Scientist: The target is the uncharacterized protein YerC from Bacillus subtilis, with this sequence: MQIDKLRGKELDQLFNSILSLKDLEECYRFFDDLCTINEIQSLAQRLEVARMLREGNTYHKIETETGASTATISRVKRCLNYGNDAYEMALDRVKETETESSSK

The starting minibinder is: SEEIKKFISLVKKMAANPDVIEALATMSEKDKNKFFNAGYDIATDFFFEVEDAKDELSEEEFEELMALVQDLFANQMYFASLVDKRRAELKAAQ

Predicted complex (target, then binder):
Amino acid sequence: MQIDKLRGKELDQLFNSILSLKDLEECYRFFDDLCTINEIQSLAQRLEVARMLREGNTYHKIETETGASTATISRVKRCLNYGNDAYEMALDRVKETETESSSK
Amino acid sequence: SEEIKKFISLVKKMAANPDVIEALATMSEKDKNKFFNAGYDIATDFFFEVEDAKDELSEEEFEELMALVQDLFANQMYFASLVDKRRAELKAAQ
């Protein structure tokens, strides 16, 4: 992983802080303090692009609905094909939670 | 760059051909999306080939090749929009 170059106490502290968050409200508070609004929006956009790509949506539909550039969509697609499976893992876990919460 | 220009020309020819538009518009949504995503995957491969070669290219060459890659994506998205428009027209007629 490219991130292995950055392994250390500071990055471990960041990830352990994220892992300590108890609920969605604490996530909103932490990321609002930590990030700019543009940074939060960019992270959310990339995750939504990944979700839509896995569903088989076209680049055209994804660009139209998310506003993501073709460069962004291409980078996310590369991660889905050749990355660390983290998008798949996270999206599957969130979908299971949403399905249980919104049982109809 | 010659490969990128060839694919742009191919996409433009398909977008200008009403028989191609009709065939794609009458496919299942799943098969239509697979077709367009295969084309986007080709453009994505060109994007990374240019990006990975950045250190071997002049700034001018890099910008030129990236503009071609963006032109390929733009033509593919225009093509997809024509097919989706026709698909909506066929649905409304039923």
């Amino acid at each position: 992983m490219q991130i292995d170059k950055l392994r250390g106490k500071e990055l471990d502290q960041l990830f352990n802080s994220i892992l300590s968050l108890k609920d969605l409200e604490e996530c909103y508070r932490f990321f609002d303090d930590l990030c700019t609004i543009n940074e939060i929006q960019s992270l959310a956009q990339r995750l939504e692009v990944a979700r839509m790509l896995r569903e088989g949506n076209t680049y055209h539909k994804i660009e139209t609905e998310t506003g993501a550039s073709t460069a962004t969509i291409s980078r996310v697609k590369r991660c889905l094909n050749y990355g660390n499976d983290a998008y798949e893992m996270a999206l599957d876990r969130v979908k299971e939670t949403e399905t249980e919460s919104s049982s109809k | 760059s010659e490969e990128i220009k060839k694919f742009i020309s191919l996409v433009k020819k398909m977008a200008a051909n009403p028989d191609v538009i009709e065939a794609l518009a009458t496919m299942s949504e799943k098969d239509k999306n697979k077709f367009f995503n295969a084309g986007y995957d080709i453009a994505t491969d060109f994007f990374f080939e240019v990006e990975d070669a950045k250190d071997e290219l002049s700034e001018e060459e890099f910008e030129e090749l990236m503009a071609l890659v963006q032109d390929l994506f733009a033509n593919q998205m225009y093509f997809a929009s024509l097919v989706d428009k026709r698909r909506a027209e066929l649905k409304a007629a039923q």

All structures and effects on binding here come from a computer model, and none is measured.

The first step is T44S, in the binder's third helix. What happens?

Colleague: The predicted effect is slightly positive, so it enters the running best. Serine keeps threonine's hydrogen bonds to target Tyr59 and Ser74 but no longer packs against Ser74. Binder Asn37 and Asp41 gain hydrogen bonds to target Tyr59, while Asn37 loses one to target Gly56. Removing the methyl group may let the helix settle a little differently.

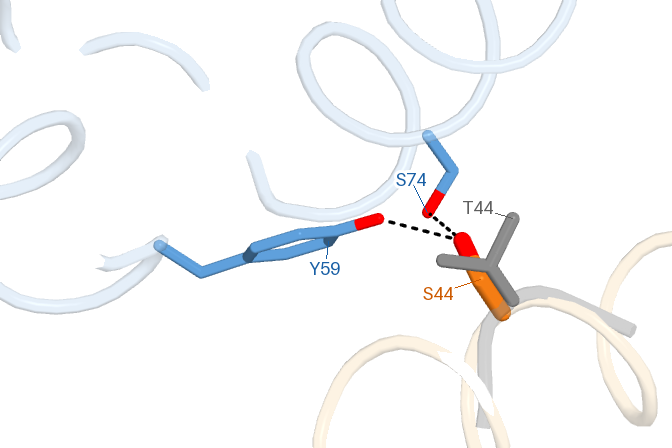
T44S is shown with target Tyr59 and Ser74, the old side chain in gray, the new one in orange and target residues in blue. These views use one predicted model apiece and draw its polar contacts as dashes; only those that persist from model to model count as bonds in the text.

Scientist: What about D45E, next door?

Colleague: The score is essentially unchanged, and Asp45 stays. Neither acidic side chain makes a lasting contact with the target, so the extra length has no evident use.

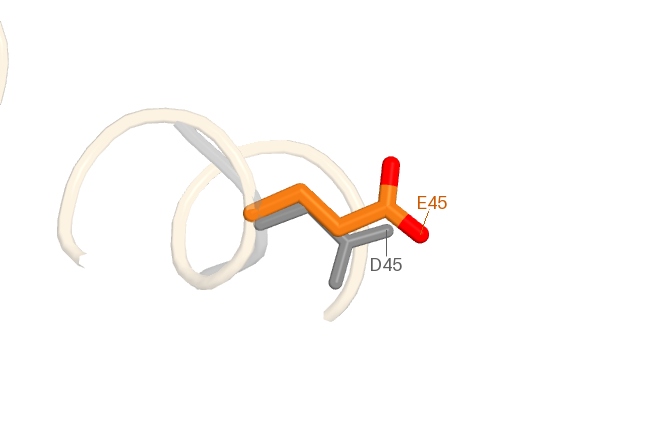
D45E is shown, with no target residue near enough to draw.

Scientist: And A80E, in the fourth helix?

Colleague: That is predicted to strengthen binding greatly, and it is carried forward. Alanine has no stable contact, whereas glutamate hydrogen-bonds to target Thr58 and rests against Thr58 and His60. Binder Tyr40 also picks up contact with Thr58. The longer side chain probably spans a gap and brings a hydrogen-bond acceptor to a polar patch that alanine cannot reach.

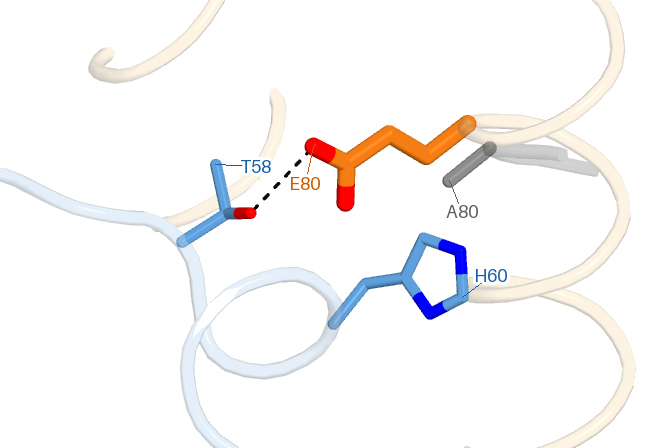
A80E is shown with target Thr58 and His60.

Scientist: How do D41S in the third helix and M66K in the fourth fare together?

Colleague: They come out level with the running best and are not kept. Asp41 has a salt bridge to target Lys77 and a hydrogen bond to Tyr59, while serine offers only a hydrogen bond to Lys77. Binder position 66 has no regular partner with either residue. The salt bridge seems dispensable, at least in this pairing.

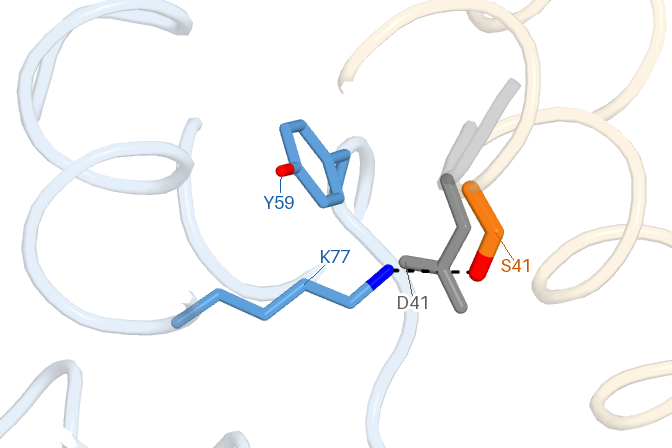
D41S is shown with target Tyr59 and Lys77.

Scientist: Next are D52E in the third helix and M77L in the fourth.

Colleague: The calculation has no real preference, so neither is adopted. Glu52 reaches target Arg78 for a salt bridge. Leu77 keeps methionine's packing against target Tyr59 and His60 but loses Glu63. Gains and losses may cancel, or both may matter little.

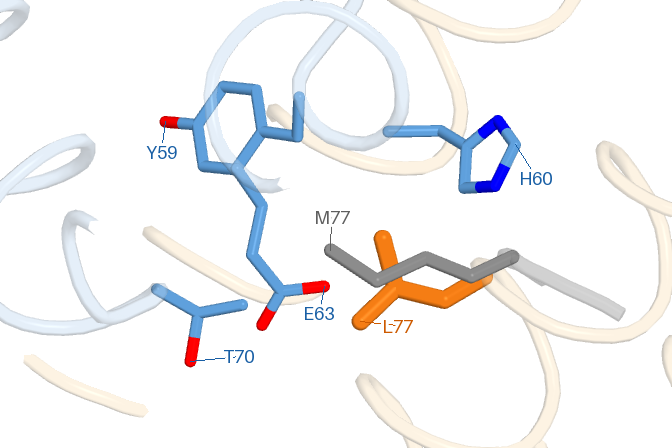
M77L is shown with target Tyr59, His60, Glu63 and Thr70.

Scientist: What does F47L do, in the third helix?

Colleague: Its predicted effect is neutral, and Phe47 remains. The ring lies against target Ala71 and Arg75, while leucine reaches only Ala71. A smaller hydrophobic side chain apparently suffices here.

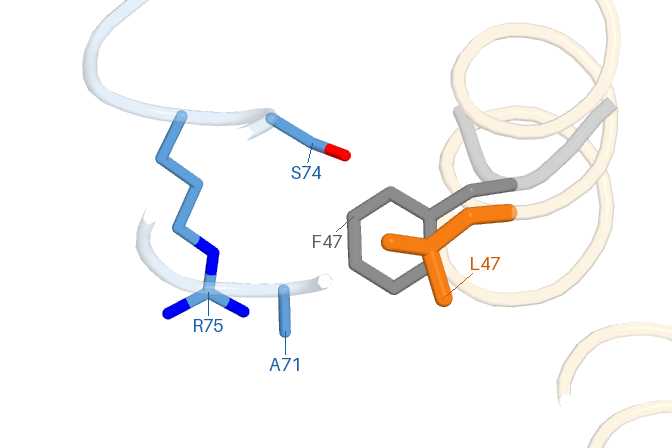
F47L is shown with target Ala71, Ser74 and Arg75.

Scientist: And S44D with E51F, on that same helix?

Colleague: The pair is inferior by the score and is dropped. Asp44 preserves the hydrogen bonds to target Tyr59 and Ser74, but Phe51 only grazes target Arg75, where glutamate forms a salt bridge. Losing that charge pairing is a plausible cause. So is the cost of placing a carboxylate in the interface at binder position 44, and this step cannot separate them.

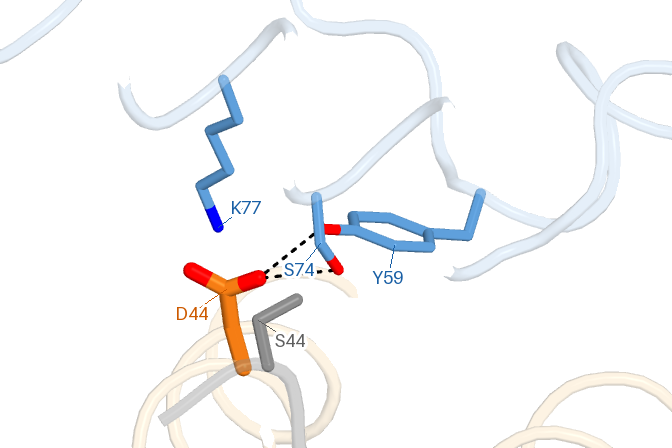
S44D is shown with target Tyr59, Ser74 and Lys77.

Scientist: What about Y40I, also in the third helix?

Colleague: The modelled interface deteriorates sharply, so Tyr40 is retained. Tyrosine covers target Thr58 and Tyr59, whereas isoleucine meets only Tyr59. Binder Asn37 also loses its packing against Thr58 and trades hydrogen bonds to the target backbone at Asn57 and Tyr59 for one at Gly56. A short, branched side chain seems a poor replacement for the broad ring.

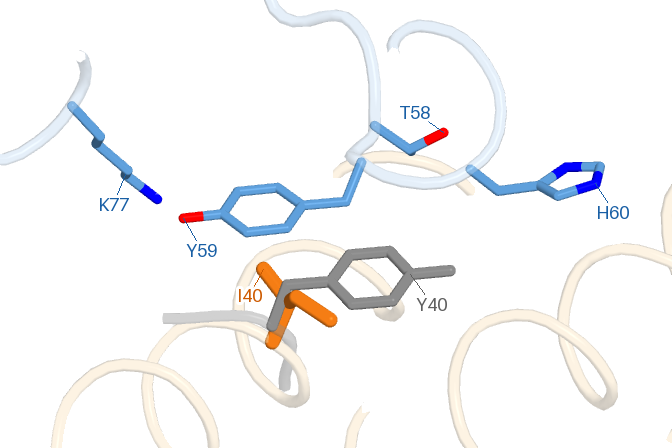
Y40I is shown with target Thr58, Tyr59, His60 and Lys77.

Scientist: One helical turn earlier, how does N37I do?

Colleague: It is disfavored by the calculation and set aside. Asparagine's amide hydrogen-bonds to the backbone of target Asn57 and Tyr59. Isoleucine sits against target Gly56 and Thr58, but its side chain cannot form such bonds. Binder Ser44 and Gln70 lose their hydrogen bonds too, suggesting that Asn37 helps align the wider interface.

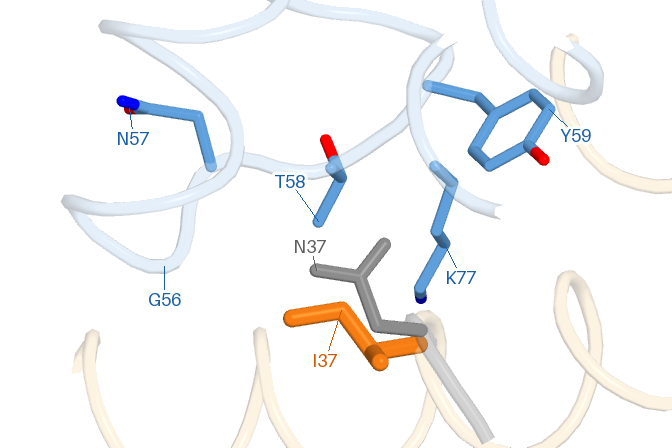
N37I is shown with target Gly56, Asn57, Thr58, Tyr59 and Lys77.

Scientist: The next step combines A74S and M77Y in the fourth helix.

Colleague: This design is slightly superior by the score and becomes the running best. Tyr77 packs against target Tyr59, His60 and Glu63, just as methionine does, and binder position 74 has no persistent contact before or after. The contacts do not explain the small gain, and neither substitution can take the credit alone.

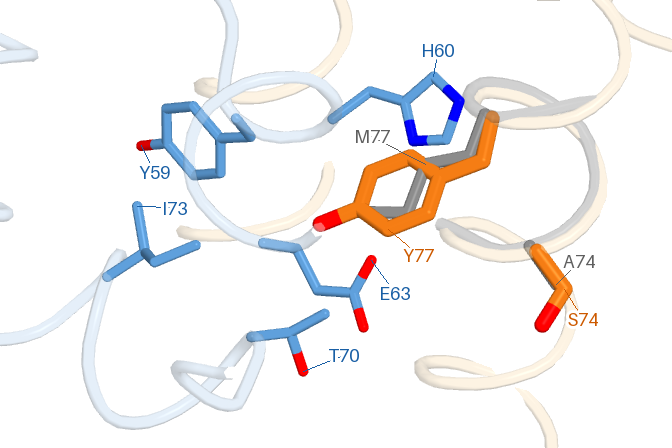
M77Y and A74S are shown with target Tyr59, His60, Glu63, Thr70 and Ile73.

Scientist: From there, what do Y77L and S81H do on the same helix?

Colleague: Predicted binding hardly moves, and the running best stands. Leucine again lacks the contact with target Glu63, while His81 leans on target His60, which serine only brushes. The fuller contact with His60 brings no net benefit in this combination.

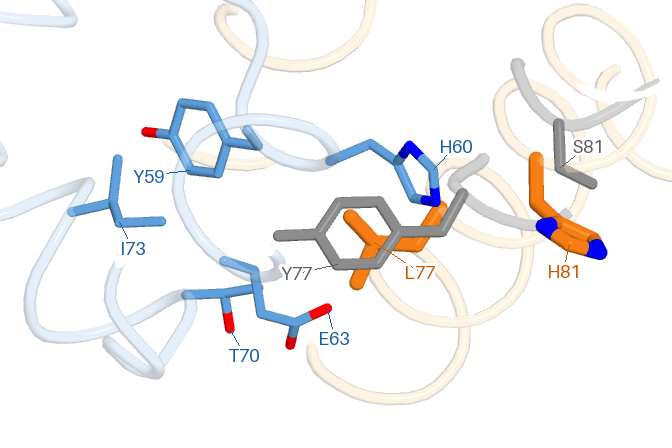
Y77L and S81H are shown with target Tyr59, His60, Glu63, Thr70 and Ile73.

Scientist: And Y77M alone, restoring methionine while keeping the binder's Ser74?

Colleague: It is roughly a tie, so Tyr77 stays. Both residues touch target Tyr59, His60 and Glu63. Tyrosine thus has no clear advantage of its own, and this patch seems to accept either an aromatic ring or a flexible hydrophobic chain.

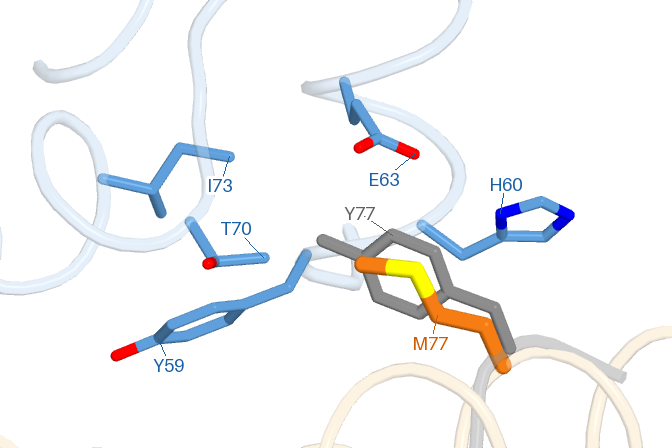
Y77M is shown with target Tyr59, His60, Glu63, Thr70 and Ile73.

Scientist: What comes of F73T, in the fourth helix?

Colleague: It is predicted to weaken binding severely and is discarded. Phenylalanine bridges target Tyr59 and Thr70, but threonine reaches only Thr70. Binder Gln70 also loses its hydrogen bond to target Thr70, although binder Tyr77 gains one. The large ring probably supplies nonpolar coverage of Tyr59 that a small polar residue cannot.

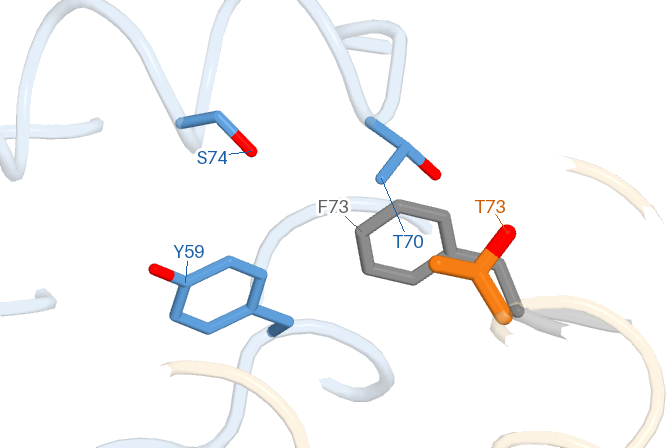
F73T is shown with target Tyr59, Thr70 and Ser74.

Scientist: And the same exchange in the third helix, F47T?

Colleague: The predicted effect is negative, so Phe47 is kept. Threonine gives up the packing against target Ala71 and Arg75 and finds no steady replacement. Since leucine holds on to Ala71 and is tolerated, the position seems to need enough hydrophobic reach to meet that residue.

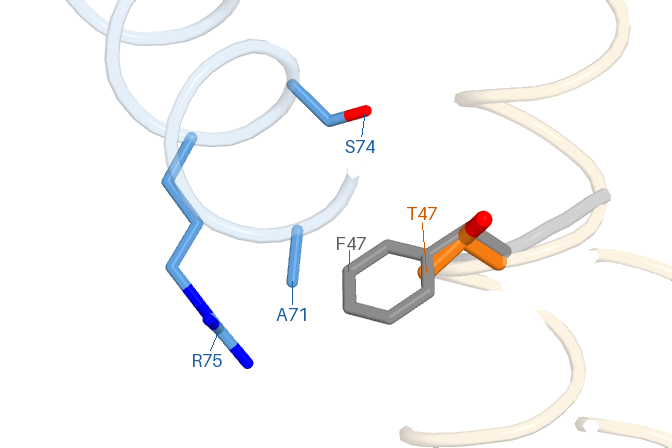
F47T is shown with target Ala71, Ser74 and Arg75.

Scientist: How about F47Y together with E80H?

Colleague: The calculation strongly disfavors the pair, and neither is kept. Tyr47 still touches target Ala71 and hydrogen-bonds to Arg75 instead of packing against it. His80 stays against target Thr58 and His60 but lacks glutamate's hydrogen bond to Thr58. Given the earlier gain from Glu80, its loss is a likely contributor, though the new hydroxyl on Tyr47 could also cost something.

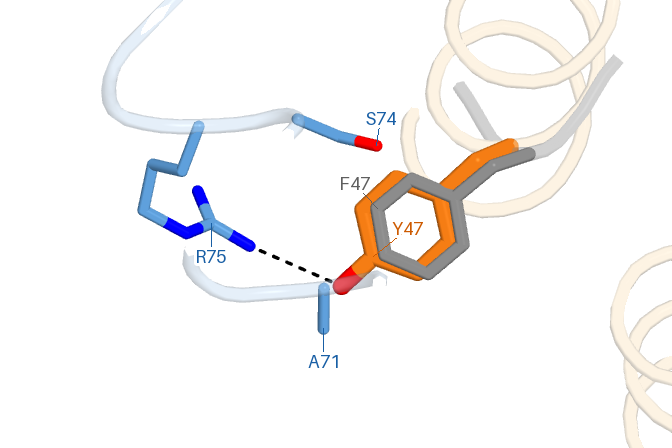
F47Y is shown with target Ala71, Ser74 and Arg75.

Scientist: What does N33H do, early in the third helix?

Colleague: It is inferior by the score, and Asn33 remains. Histidine reproduces both the hydrogen bond to the backbone of target Gly56 and the packing against Thr58, so its own contacts do not explain the decline. Binder Glu80 does lose touch with target His60, perhaps because the bulkier ring shifts the fit.

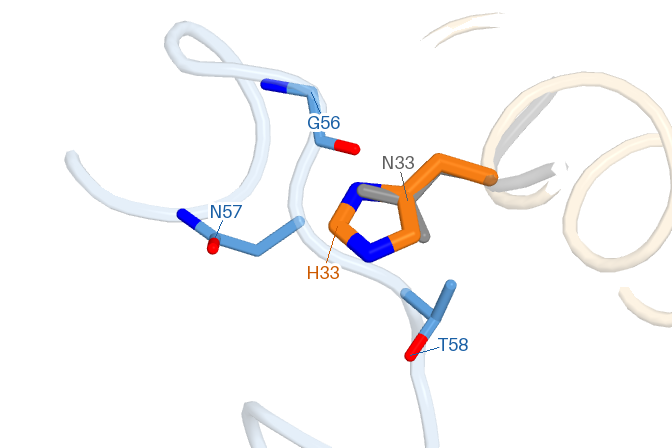
N33H is shown with target Gly56, Asn57 and Thr58.

Scientist: And N33Y combined with E80Y?

Colleague: The predicted effect is strongly negative, and both are rejected. Asn33 and Glu80 each touch target Thr58 and supply a hydrogen bond, but the model cannot place this variant reliably, so its contacts are unknown. Two large rings might crowd that target loop, although this is conjecture.

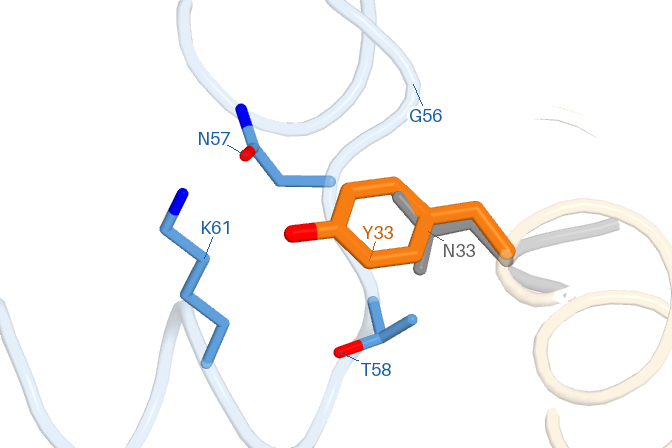
N33Y is shown with target Gly56, Asn57, Thr58 and Lys61.

Scientist: What about Y40A, in the third helix?

Colleague: The modelled interface deteriorates, so tyrosine stays. Alanine still touches target Tyr59, but binder Asn33 loses its hydrogen bond to target Gly56, and binder Asn37 its packing against Thr58. Both alanine and isoleucine disturb neighboring contacts, which suggests that the ring helps seat this helix against the target loop.

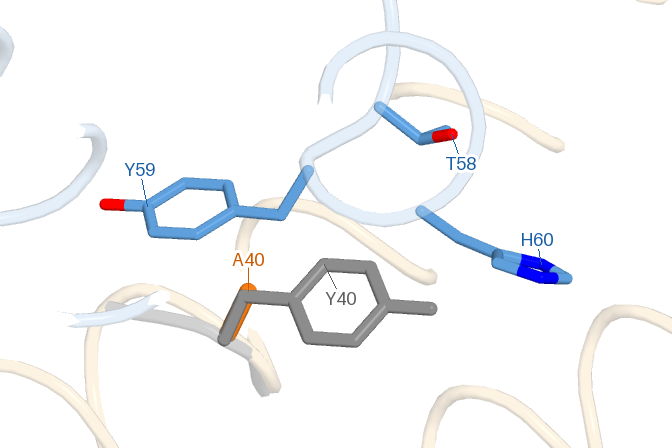
Y40A is shown with target Thr58, Tyr59 and His60.

Scientist: And A93S, near the binder's C terminus?

Colleague: It makes no appreciable difference to the score and is not adopted. Neither alanine nor serine engages the target from this end of the fourth helix.

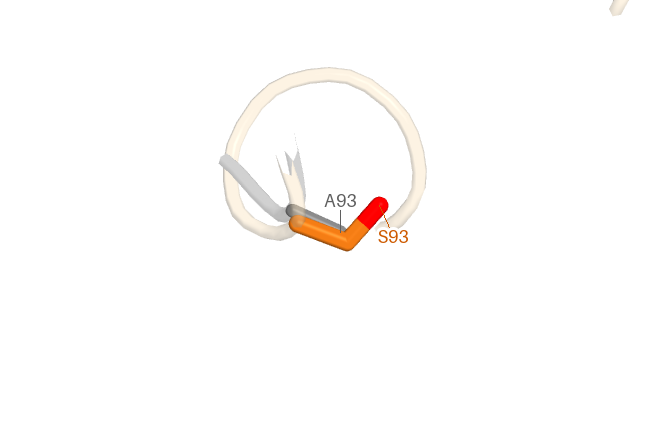
A93S is shown, with no target residue near enough to draw.

Scientist: Which design is best overall?

Colleague: The one carrying T44S, A74S, M77Y and A80E. It is far superior to the start by the score, with A80E giving the largest gain, and its interface is predicted with moderate confidence. Its sequence is: SEEIKKFISLVKKMAANPDVIEALATMSEKDKNKFFNAGYDIASDFFFEVEDAKDELSEEEFEELMALVQDLFSNQYYFESLVDKRRAELKAAQ

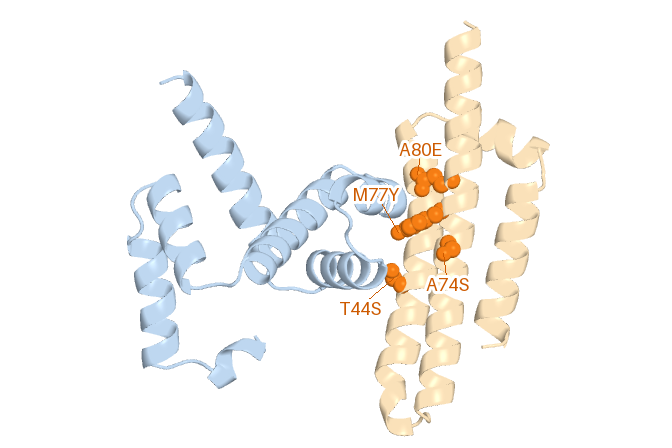
The final complex is shown with the target in pale blue, the binder in pale orange and side chains that differ from the start as orange spheres.

Scientist: So what does this target want from a binder?

Colleague: The predictions favor polar side chains around the target's Gly56 to Thr58 loop: glutamate at binder position 80 to reach Thr58 and nearby His60, and asparagines at 33 and 37 to hydrogen-bond to the backbone. Against target Tyr59 they favor the binder's aromatic Tyr40 and Phe73, with serine slightly preferred to threonine at 44. Binder position 47 takes phenylalanine or leucine, and 77 accepts tyrosine or methionine.

Binder Glu51, paired with target Arg75, looks worth keeping, though the evidence comes from a double substitution. Binder Phe48 and Gln70 also make contacts, but their importance is untested, and substitutions at 45 and 93 bring nothing. The calculations argue against shrinking the rings at binder positions 40 and 73, putting threonine at 47 or isoleucine at 37, and introducing bulky rings at 33 or, less certainly, at 80.